Designing a minibinder against the spore protein Tlp

The target is the small, acid-soluble spore protein Tlp from Bacillaceae: MTHRSNPDNRSDNVGKLQEKVTNTIENIEASHDSLKFATEEEKRNIEDKNKRRNQSINAMREEIKDEARNQNY

The starting design is a minibinder of 90 residues: SEDREILEKMLEELNDLLEFLENTRQEAEGIIEFIERQIRILEKIGGEEAKEIIEEAKEELKKKEEIESKTSKKILIVLKLIEEVEKEMQ

Structure prediction before any mutation:
């Protein structure tokens, strides 16, 4: 068989390209799901850490705002 | 043609994946900006406690920058495949 298609030789090229596309999509999707979960978990972790220290940080922020008001900062 | 319909479906799937990857990259970029903002606030506060939080935030920043970078590389792979499919449609 010396043709690229019978009756259309482009079907063999399209088939090979379809296999490449399918394999690439599957590889990307398999690795990508774990990145999505990590993203949300890490944002929550940062927020949780900030909440634990918020009392001290909020008190310091209020002092800075009070100083800026007095010094026109 | 049947080939053209198959190619158009592949292009649709690749464009869907591209949109998904770009949304993920944008989420990582948003978290990077959030962490950078927290670091700027802590730098204004100062002190040893703020320094410790800044160092932890810098480690998380590095991890998110890696996720953004890896996602950007996947976007380039998908864009190249889209070009290959479009070439075959010509």
């Amino acid at each position: 068989m010396t043709h690229r298609s019978n009756p259309d030789n482009r079907s063999d090229n399209v088939g090979k390209l379809q296999e490449k596309v399918t394999n690439t999509i599957e590889n990307i999707e398999a690795s990508h799901d774990s990145l999505k979960f990590a993203t949300e978990e890490e944002k929550r972790n940062i927020e949780d850490k900030n909440k634990r220290r918020n009392q001290s940080i909020n008190a310091m922020r209020e002092e800075i705002k009070d100083e800026a008001r007095n010094q026109n900062y | 043609s049947e080939d053209r319909e198959i190619l158009e479906k592949m292009l649709e799937e690749l464009n869907d994946l591209l949109e998904f990857l770009e949304n993920t990259r944008q989420e990582a970029e948003g978290i990077i900006e959030f962490i950078e903002r927290q670091i700027r606030i802590l730098e204004k506060i100062g002190g040893e406690e703020a320094k410790e939080i800044i160092e932890e935030a810098k480690e998380e920043l590095k991890k998110k920058e890696e996720i953004e970078s890896k996602t950007s590389k996947k976007i380039l792979i998908v864009l190249k495949l889209i070009e290959e499919v479009e070439k075959e449609m010509q």

The binder's two helices lie along an extended, mostly helical site. One stretch of the target offers hydrophobic Val14, Leu17, Val21, Ile25 and Ile28, while another mixes Ile46, Ile57 and Met60 with charged Lys49 and Arg53. All structures and binding changes here are computed, and none has been confirmed by measurement. Each mutant carries replacements in the binder and is built on the best design so far.

Would swapping the starting design for Ile6Phe/Met10Glu improve our hit? No, a large setback is predicted. Binder Ile6 rests on target Val14, and binder Met10 on target Leu17, Gln18 and Val21. The mutant cannot be placed reliably, but a charge in this largely hydrophobic patch is a plausible problem, as is the bulkier ring.

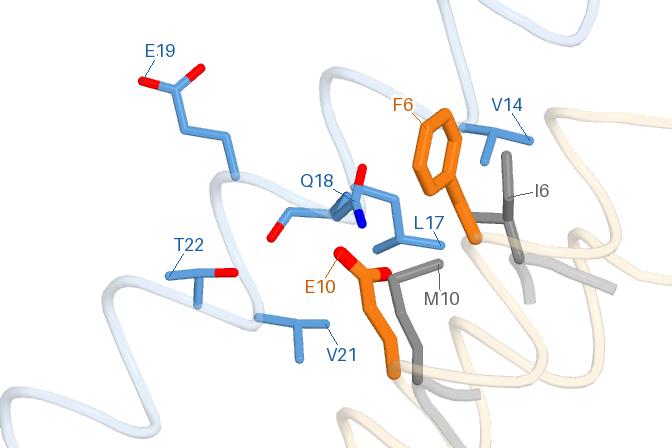
Ile6Phe/Met10Glu is laid onto the earlier pose near target Val14, Leu17, Gln18 and Val21, with old side chains gray, new ones orange and target residues blue. Dashes in these pictures mark polar contacts in a single prediction; the discussion ignores those that don't recur across predictions.

Does Ile67Val/Leu81Ala favour or disfavour binding? It is predicted to disfavour it. On the binder's second helix, Ile67 meets target Leu35, and Leu81 covers target Lys20, Val21 and Thr24. Both replacements remove carbon and may loosen the fit, though there is no dependable pose to confirm this.

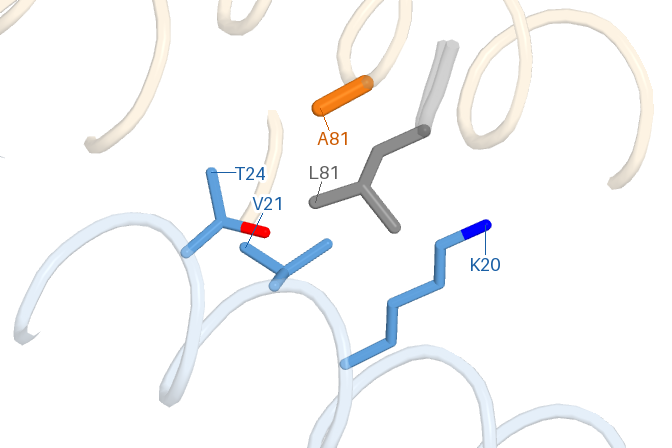
Leu81Ala is shown with target Lys20, Val21 and Thr24.

Does Met10Thr/Leu21Tyr/Phe34Leu/Val85Ala hurt binding? Yes, predicted binding suffers badly. All four original side chains make hydrophobic contacts: binder Met10 and Val85 share target Leu17, while binder Leu21 and Phe34 meet target Ile28 and Ile46, respectively. The mutant's placement is uncertain, and no single replacement can be blamed.

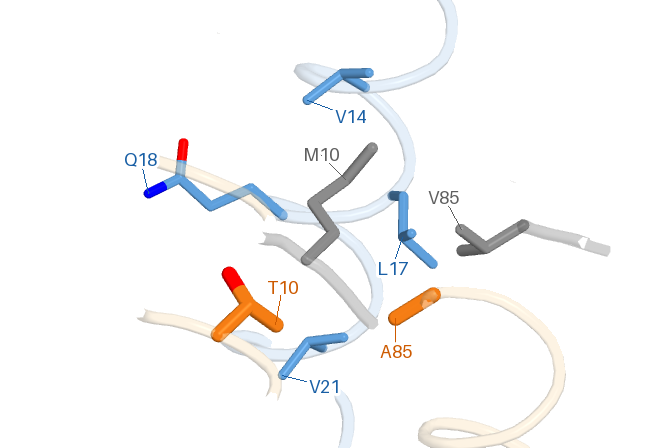
Met10Thr and Val85Ala appear with target Val14, Leu17, Gln18 and Val21.

True or false: Leu14Ala/Gln38Ala would boost affinity? False; computed affinity falls sharply. Binder Leu14 lies against target Val21 and Ile25, whereas binder Gln38 only grazes target Asn50. Alanine probably cannot fill the leucine's space, although no trustworthy pose emerges.

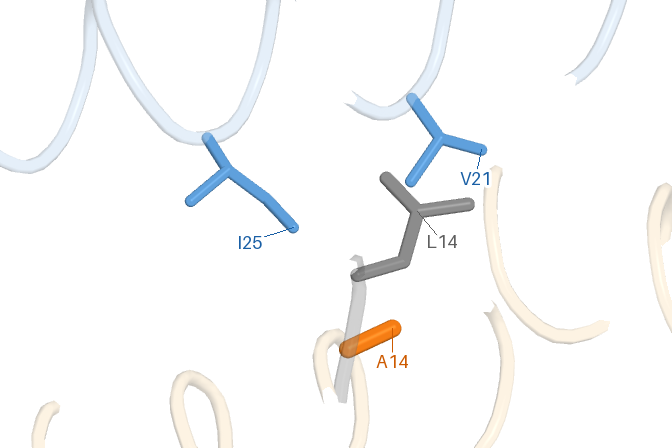
Leu14Ala is shown with target Val21 and Ile25.

Which way does affinity move with Leu7Phe/Glu13Ser? Downward, in the prediction. Binder Leu7 sits on target Val14, and binder Glu13 hardly reaches target Ile25. A rigid ring may fit less well than leucine, but without a reliable pose this remains a guess.

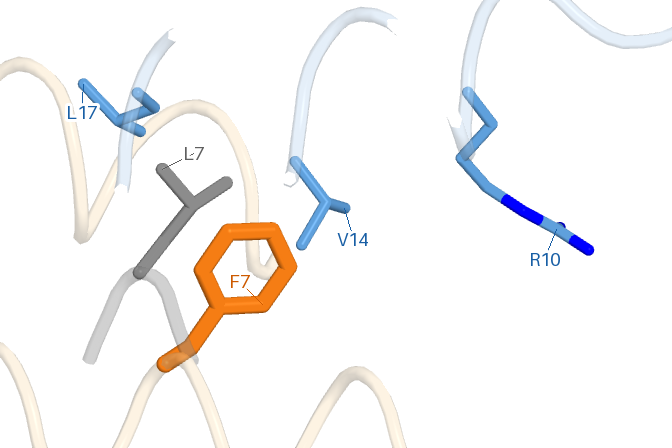
Leu7Phe appears with target Arg10, Val14 and Leu17.

Would switching to Glu56Asp/Ile77Asp improve our hit? No, it is a predicted setback. Binder Glu56 forms a salt bridge with target Lys49, while the shorter aspartate merely brushes target Arg53. Binder position 77 also loses its faint contact with target Thr24. New packing on target Asn50 and Ile57 apparently does not compensate.

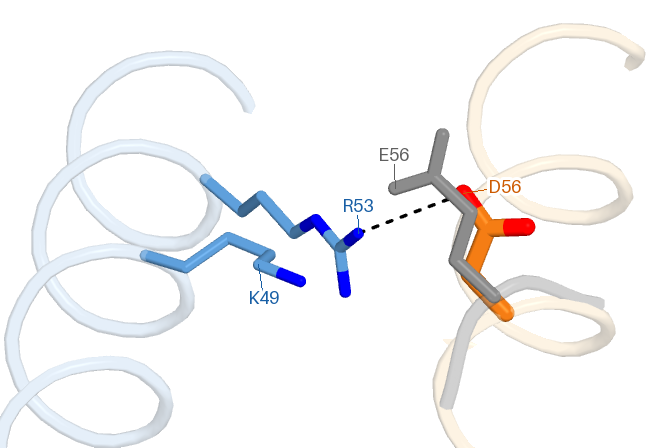
Glu56Asp is shown with target Lys49 and Arg53.

Is binding favoured or disfavoured by Leu7Ser/Phe20Trp/Glu49Pro/Glu56Ile? It is modelled as disfavoured. The replacements alter residues that meet target Val14, His32 and Lys49, and put a proline, which tends to disrupt helices, in the binder's second helix. With the pose unresolved, any of these could matter. The starting design remains the best design so far.

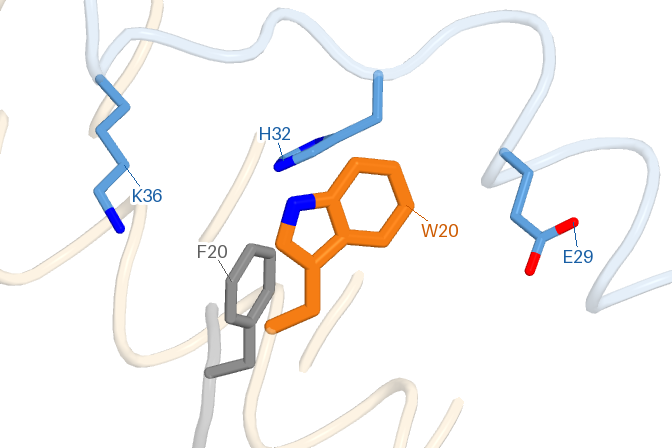
Phe20Trp appears with target Glu29, His32 and Lys36.

Does Glu27Phe/Lys74Asp hurt binding? No, it is predicted to help, and both replacements are carried forward. Binder Glu27 sits near the like charge of target Glu40, whereas phenylalanine lies against target Phe37 and Lys43. Binder position 74 keeps touching target Ile28 but loses its hydrogen bond to target Ser31. The pose shifts, bringing binder Thr24 and Ala28 onto target Phe37 while some contacts with target His32, Ile46 and Lys49 disappear. Trading repulsion for aromatic packing is a plausible explanation, though neither replacement is tested alone.

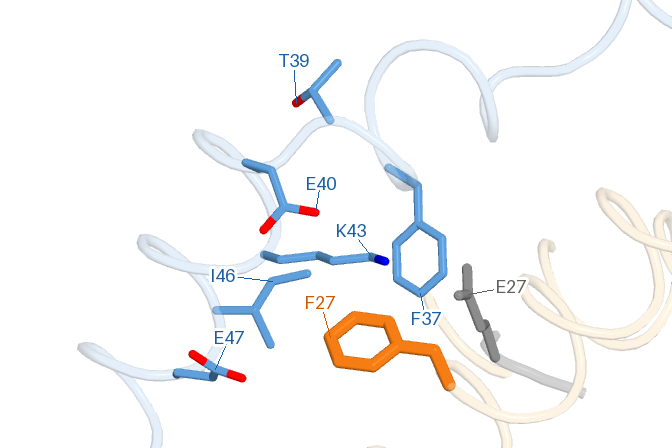
Glu27Phe is shown with target Phe37, Glu40, Lys43 and Ile46.

True or false: Glu49Asp/Lys70Glu would boost affinity? False; predicted affinity stays about level, and the mutant is not kept. Binder position 49 largely withdraws from target Met60, and binder position 70 loses a hydrogen bond to target Ser31. Neither contact seems essential.

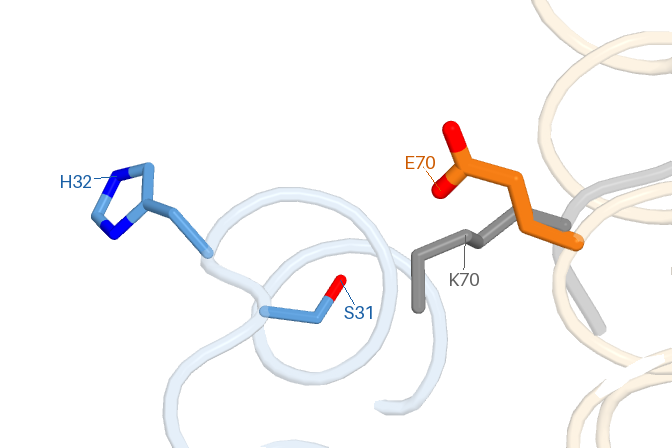
Lys70Glu appears with target Ser31 and His32.

Where does affinity go with Glu2Met/Glu49Lys? Essentially nowhere in the calculation, so the best design so far stands. Binder position 2 has no lasting contact either way, and binder Lys49 leans on target Met60 as glutamate does, suggesting that charge matters little there. Elsewhere, binder Glu56 loses a salt bridge to target Arg53 without evident cost.

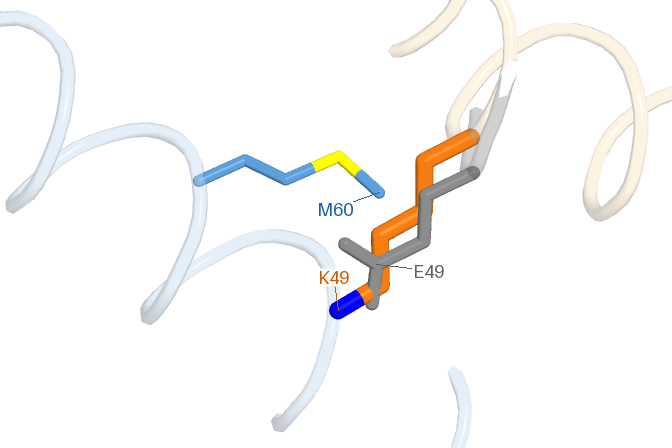
Glu49Lys is shown with target Met60.

Would adopting Phe27Tyr/Ile41Glu improve our hit? Yes, an improvement is predicted, and this becomes the best design so far. Binder Tyr27 preserves the ring's contacts with target Phe37 and Lys43, and binder Ile31 now joins it on that phenylalanine. Binder position 41 moves its packing from target Arg61 to Ile57. An acid near that arginine may be favourable, but the credit belongs to the pair.

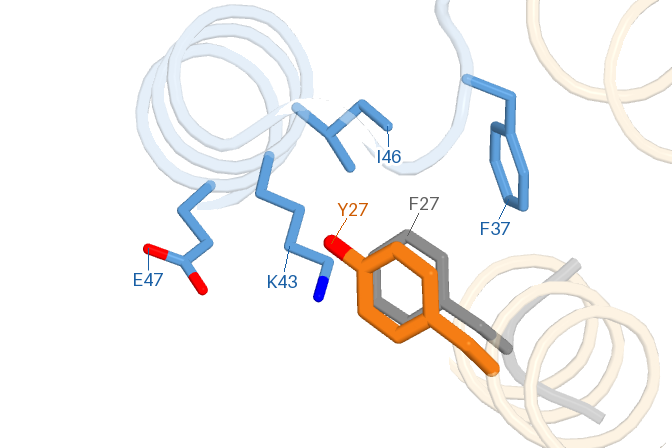
Phe27Tyr appears with target Phe37, Lys43, Ile46 and Glu47.

Does Gln38Tyr/Val78Lys favour or disfavour binding? It strongly disfavours predicted binding. Binder Gln38 by now hydrogen bonds to target Arg53, Asn54 and the backbone of Asn50. Tyrosine keeps the packing on target Arg53 and Ile57 but none of these bonds, which may be costly. Meanwhile, binder position 78 trades a glancing contact with target Ile28 for packing on target Thr24, and binder Leu14 leaves target Ile25.

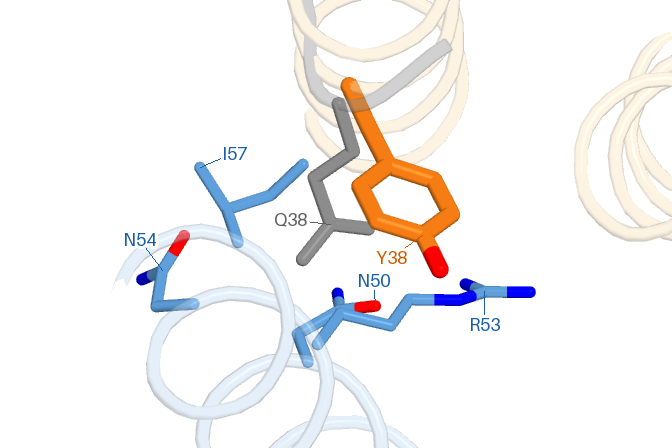
Gln38Tyr is shown with target Asn50, Arg53, Asn54 and Ile57.

Does Asp3Glu/Leu7Ala hurt binding? Yes, it is expected to. Binder Glu3 retains contact with target Val14 and adds target Arg10, but binder Ala7 no longer reaches that valine. The lost hydrophobic contact may outweigh the gain, and binder Ile31 also slips off target Phe37.

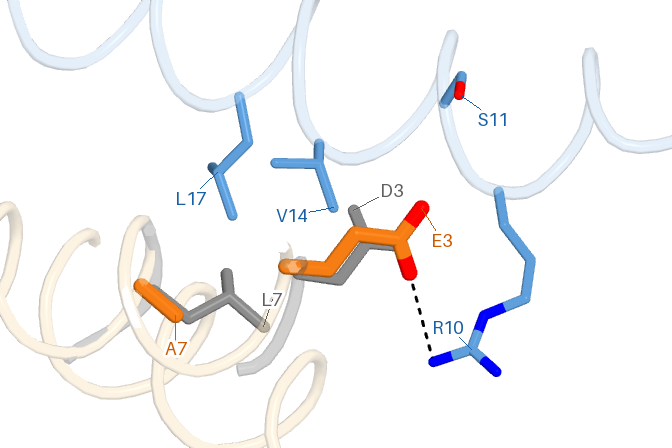
Asp3Glu/Leu7Ala appears with target Arg10, Ser11, Val14 and Leu17.

True or false: Asp3Gly/Phe34Ala/Glu60Asp/Lys70Ile would boost affinity? True, predicted affinity rises, and all four are carried forward. Binder Glu60 pairs with target Lys49, whereas aspartate forms salt bridges with both target Lys49 and Arg53. Binder Ile70 keeps target Leu35 but gives up target Ser31. Binder positions 3 and 34 lose most of their contact, while binder Gln38 gains a hydrogen bond to target Asn50. A better polar network may explain the gain, though the contributions cannot be separated.

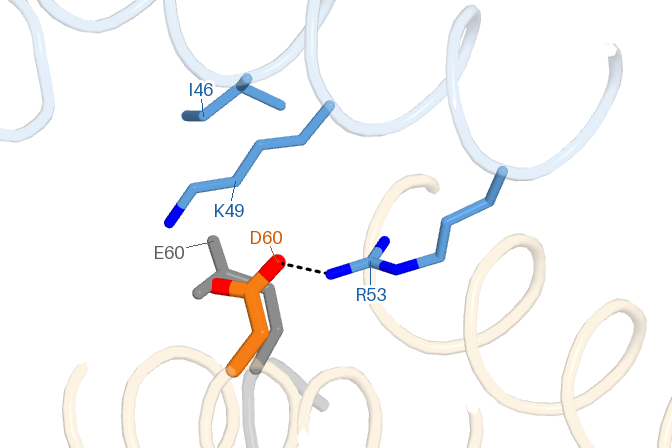
Glu60Asp is shown with target Ile46, Lys49 and Arg53.

Which way does affinity move with Leu14Phe/Phe20Leu/Asp74Gly/Glu88Asp? Steeply downward, by prediction. Unlike leucine, binder Phe14 fails to settle on target Val21 and Ile25. The other three replacements leave only glancing contacts, and hydrogen bonds to target His32 and Arg10 disappear. Binder Ile6, Met10 and Leu17 lose contacts too, suggesting that this stretch of helix loosens.

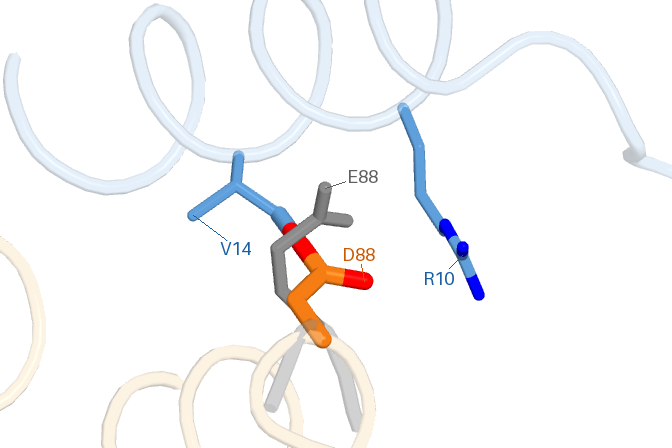
Glu88Asp appears with target Arg10 and Val14, with the old binder laid onto the new pose.

Would moving to Leu21Ser/Gln90Ser improve our hit? No, the calculation gives a setback. Binder Leu21 covers target Ile28 and His32, whereas serine scarcely reaches the histidine. Binder Tyr27, Ala28 and Ile31 all lose target Phe37, so the leucine may support that neighbouring cluster. At the binder's end, position 90 loses only a faint contact with target Arg10.

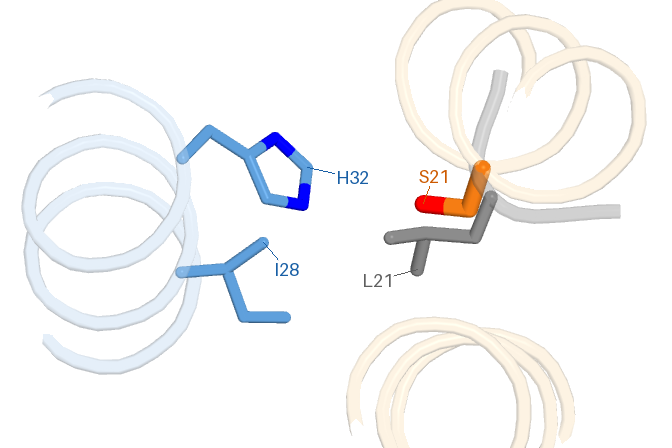
Leu21Ser is shown with target Ile28 and His32.

Is binding favoured or disfavoured by Leu7Gln/Leu21Tyr? It is predicted to be disfavoured. Binder Gln7 still meets target Val14, and binder Tyr21 keeps target Ile28 while exchanging target His32 for Ser34. Despite new contacts elsewhere, binder Ile6, Leu14 and Leu17 lose packing, perhaps because the larger ring displaces their helix.

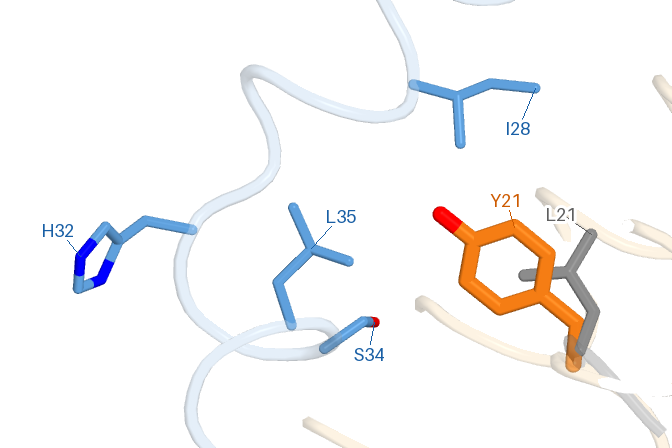
Leu21Tyr appears with target Ile28, His32, Ser34 and Leu35.

Does Glu36Arg/Ile45Ser hurt binding? Yes, the predicted loss is large. Binder Ile45 nestles against target Ile57 and Met60, while serine only skims the methionine. Binder position 36 has no steady target contact before or after, so lost hydrophobic packing is the likelier cause, although the charge reversal could act indirectly.

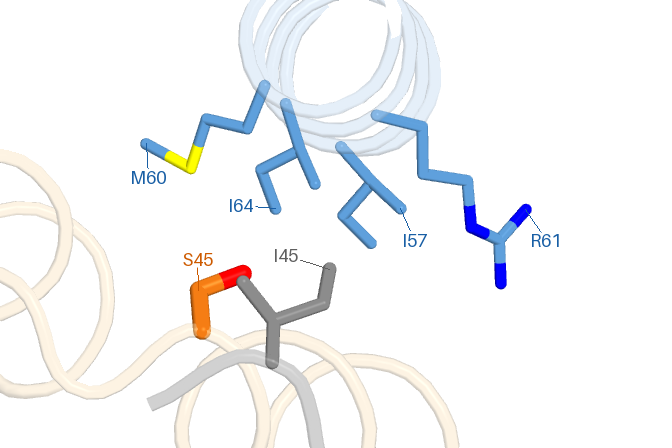
Ile45Ser is shown with target Ile57, Met60, Arg61 and Ile64.

True or false: Glu13Phe/Leu21Gln/Ala28Leu/Thr71Leu would boost affinity? False; modelled affinity drops greatly. Binder Phe13 gains packing on target Ile25, and binder Leu28 retains target Phe37. However, binder positions 21 and 71 both leave target His32, and the glutamine hardly reaches target Ile28. Binder Ile6, Met10 and Leu14 also lose contacts, again suggesting a poorly seated first helix.

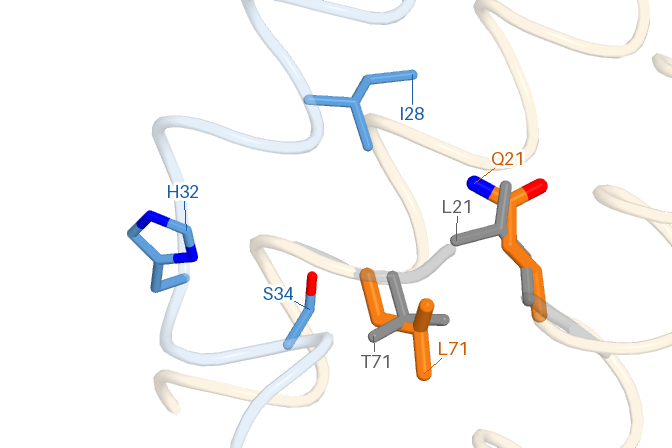
Leu21Gln and Thr71Leu appear with target Ile28, His32 and Ser34.

The best design overall carries Asp3Gly/Glu27Tyr/Phe34Ala/Ile41Glu/Glu60Asp/Lys70Ile/Lys74Asp. It is predicted to bind far better than the starting design, with a confidently modelled interface. Its sequence is: SEGREILEKMLEELNDLLEFLENTRQYAEGIIEAIERQIRELEKIGGEEAKEIIEEAKEDLKKKEEIESITSKDILIVLKLIEEVEKEMQ

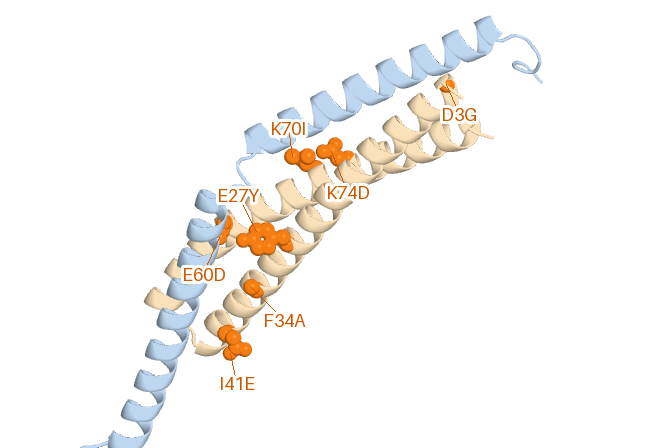
The whole final complex shows the target in pale blue, the binder in pale orange and side chains that differ from the start as orange spheres.

What, then, does this target want from a binder? The predictions favour medium-sized hydrophobic side chains at binder positions 6, 7, 10, 14, 17 and 21, following the target from Val14 to His32, with binder Leu81 and Val85 alongside. They also favour an aromatic residue at binder position 27, which surrounds target Phe37 together with binder Thr24, Ala28, Ile31 and Ile67. Farther along, binder Leu42 and Ile45 supply hydrophobic cover for target Ile57 and Met60.

On the polar surface, the favoured design has binder Gln38 hydrogen bonding to target Asn50, Arg53 and Asn54, and binder Asp74 to target His32. Acids answer the target's positive charges: binder Glu56 and Asp60 at the patch formed by target Lys49 and Arg53, binder Glu41 at target Arg61, and binder Glu84 at target Lys20. Binder positions 2, 49 and 70 appear tolerant of change.

Because every mutant combines replacements, these preferences are inferences. With that caution, the predictions argue against making the binder's hydrophobic contact residues small or polar, putting rings in place of its Leu7, Leu14 or Leu21, replacing its Gln38, or leaving an acid beside target Glu40.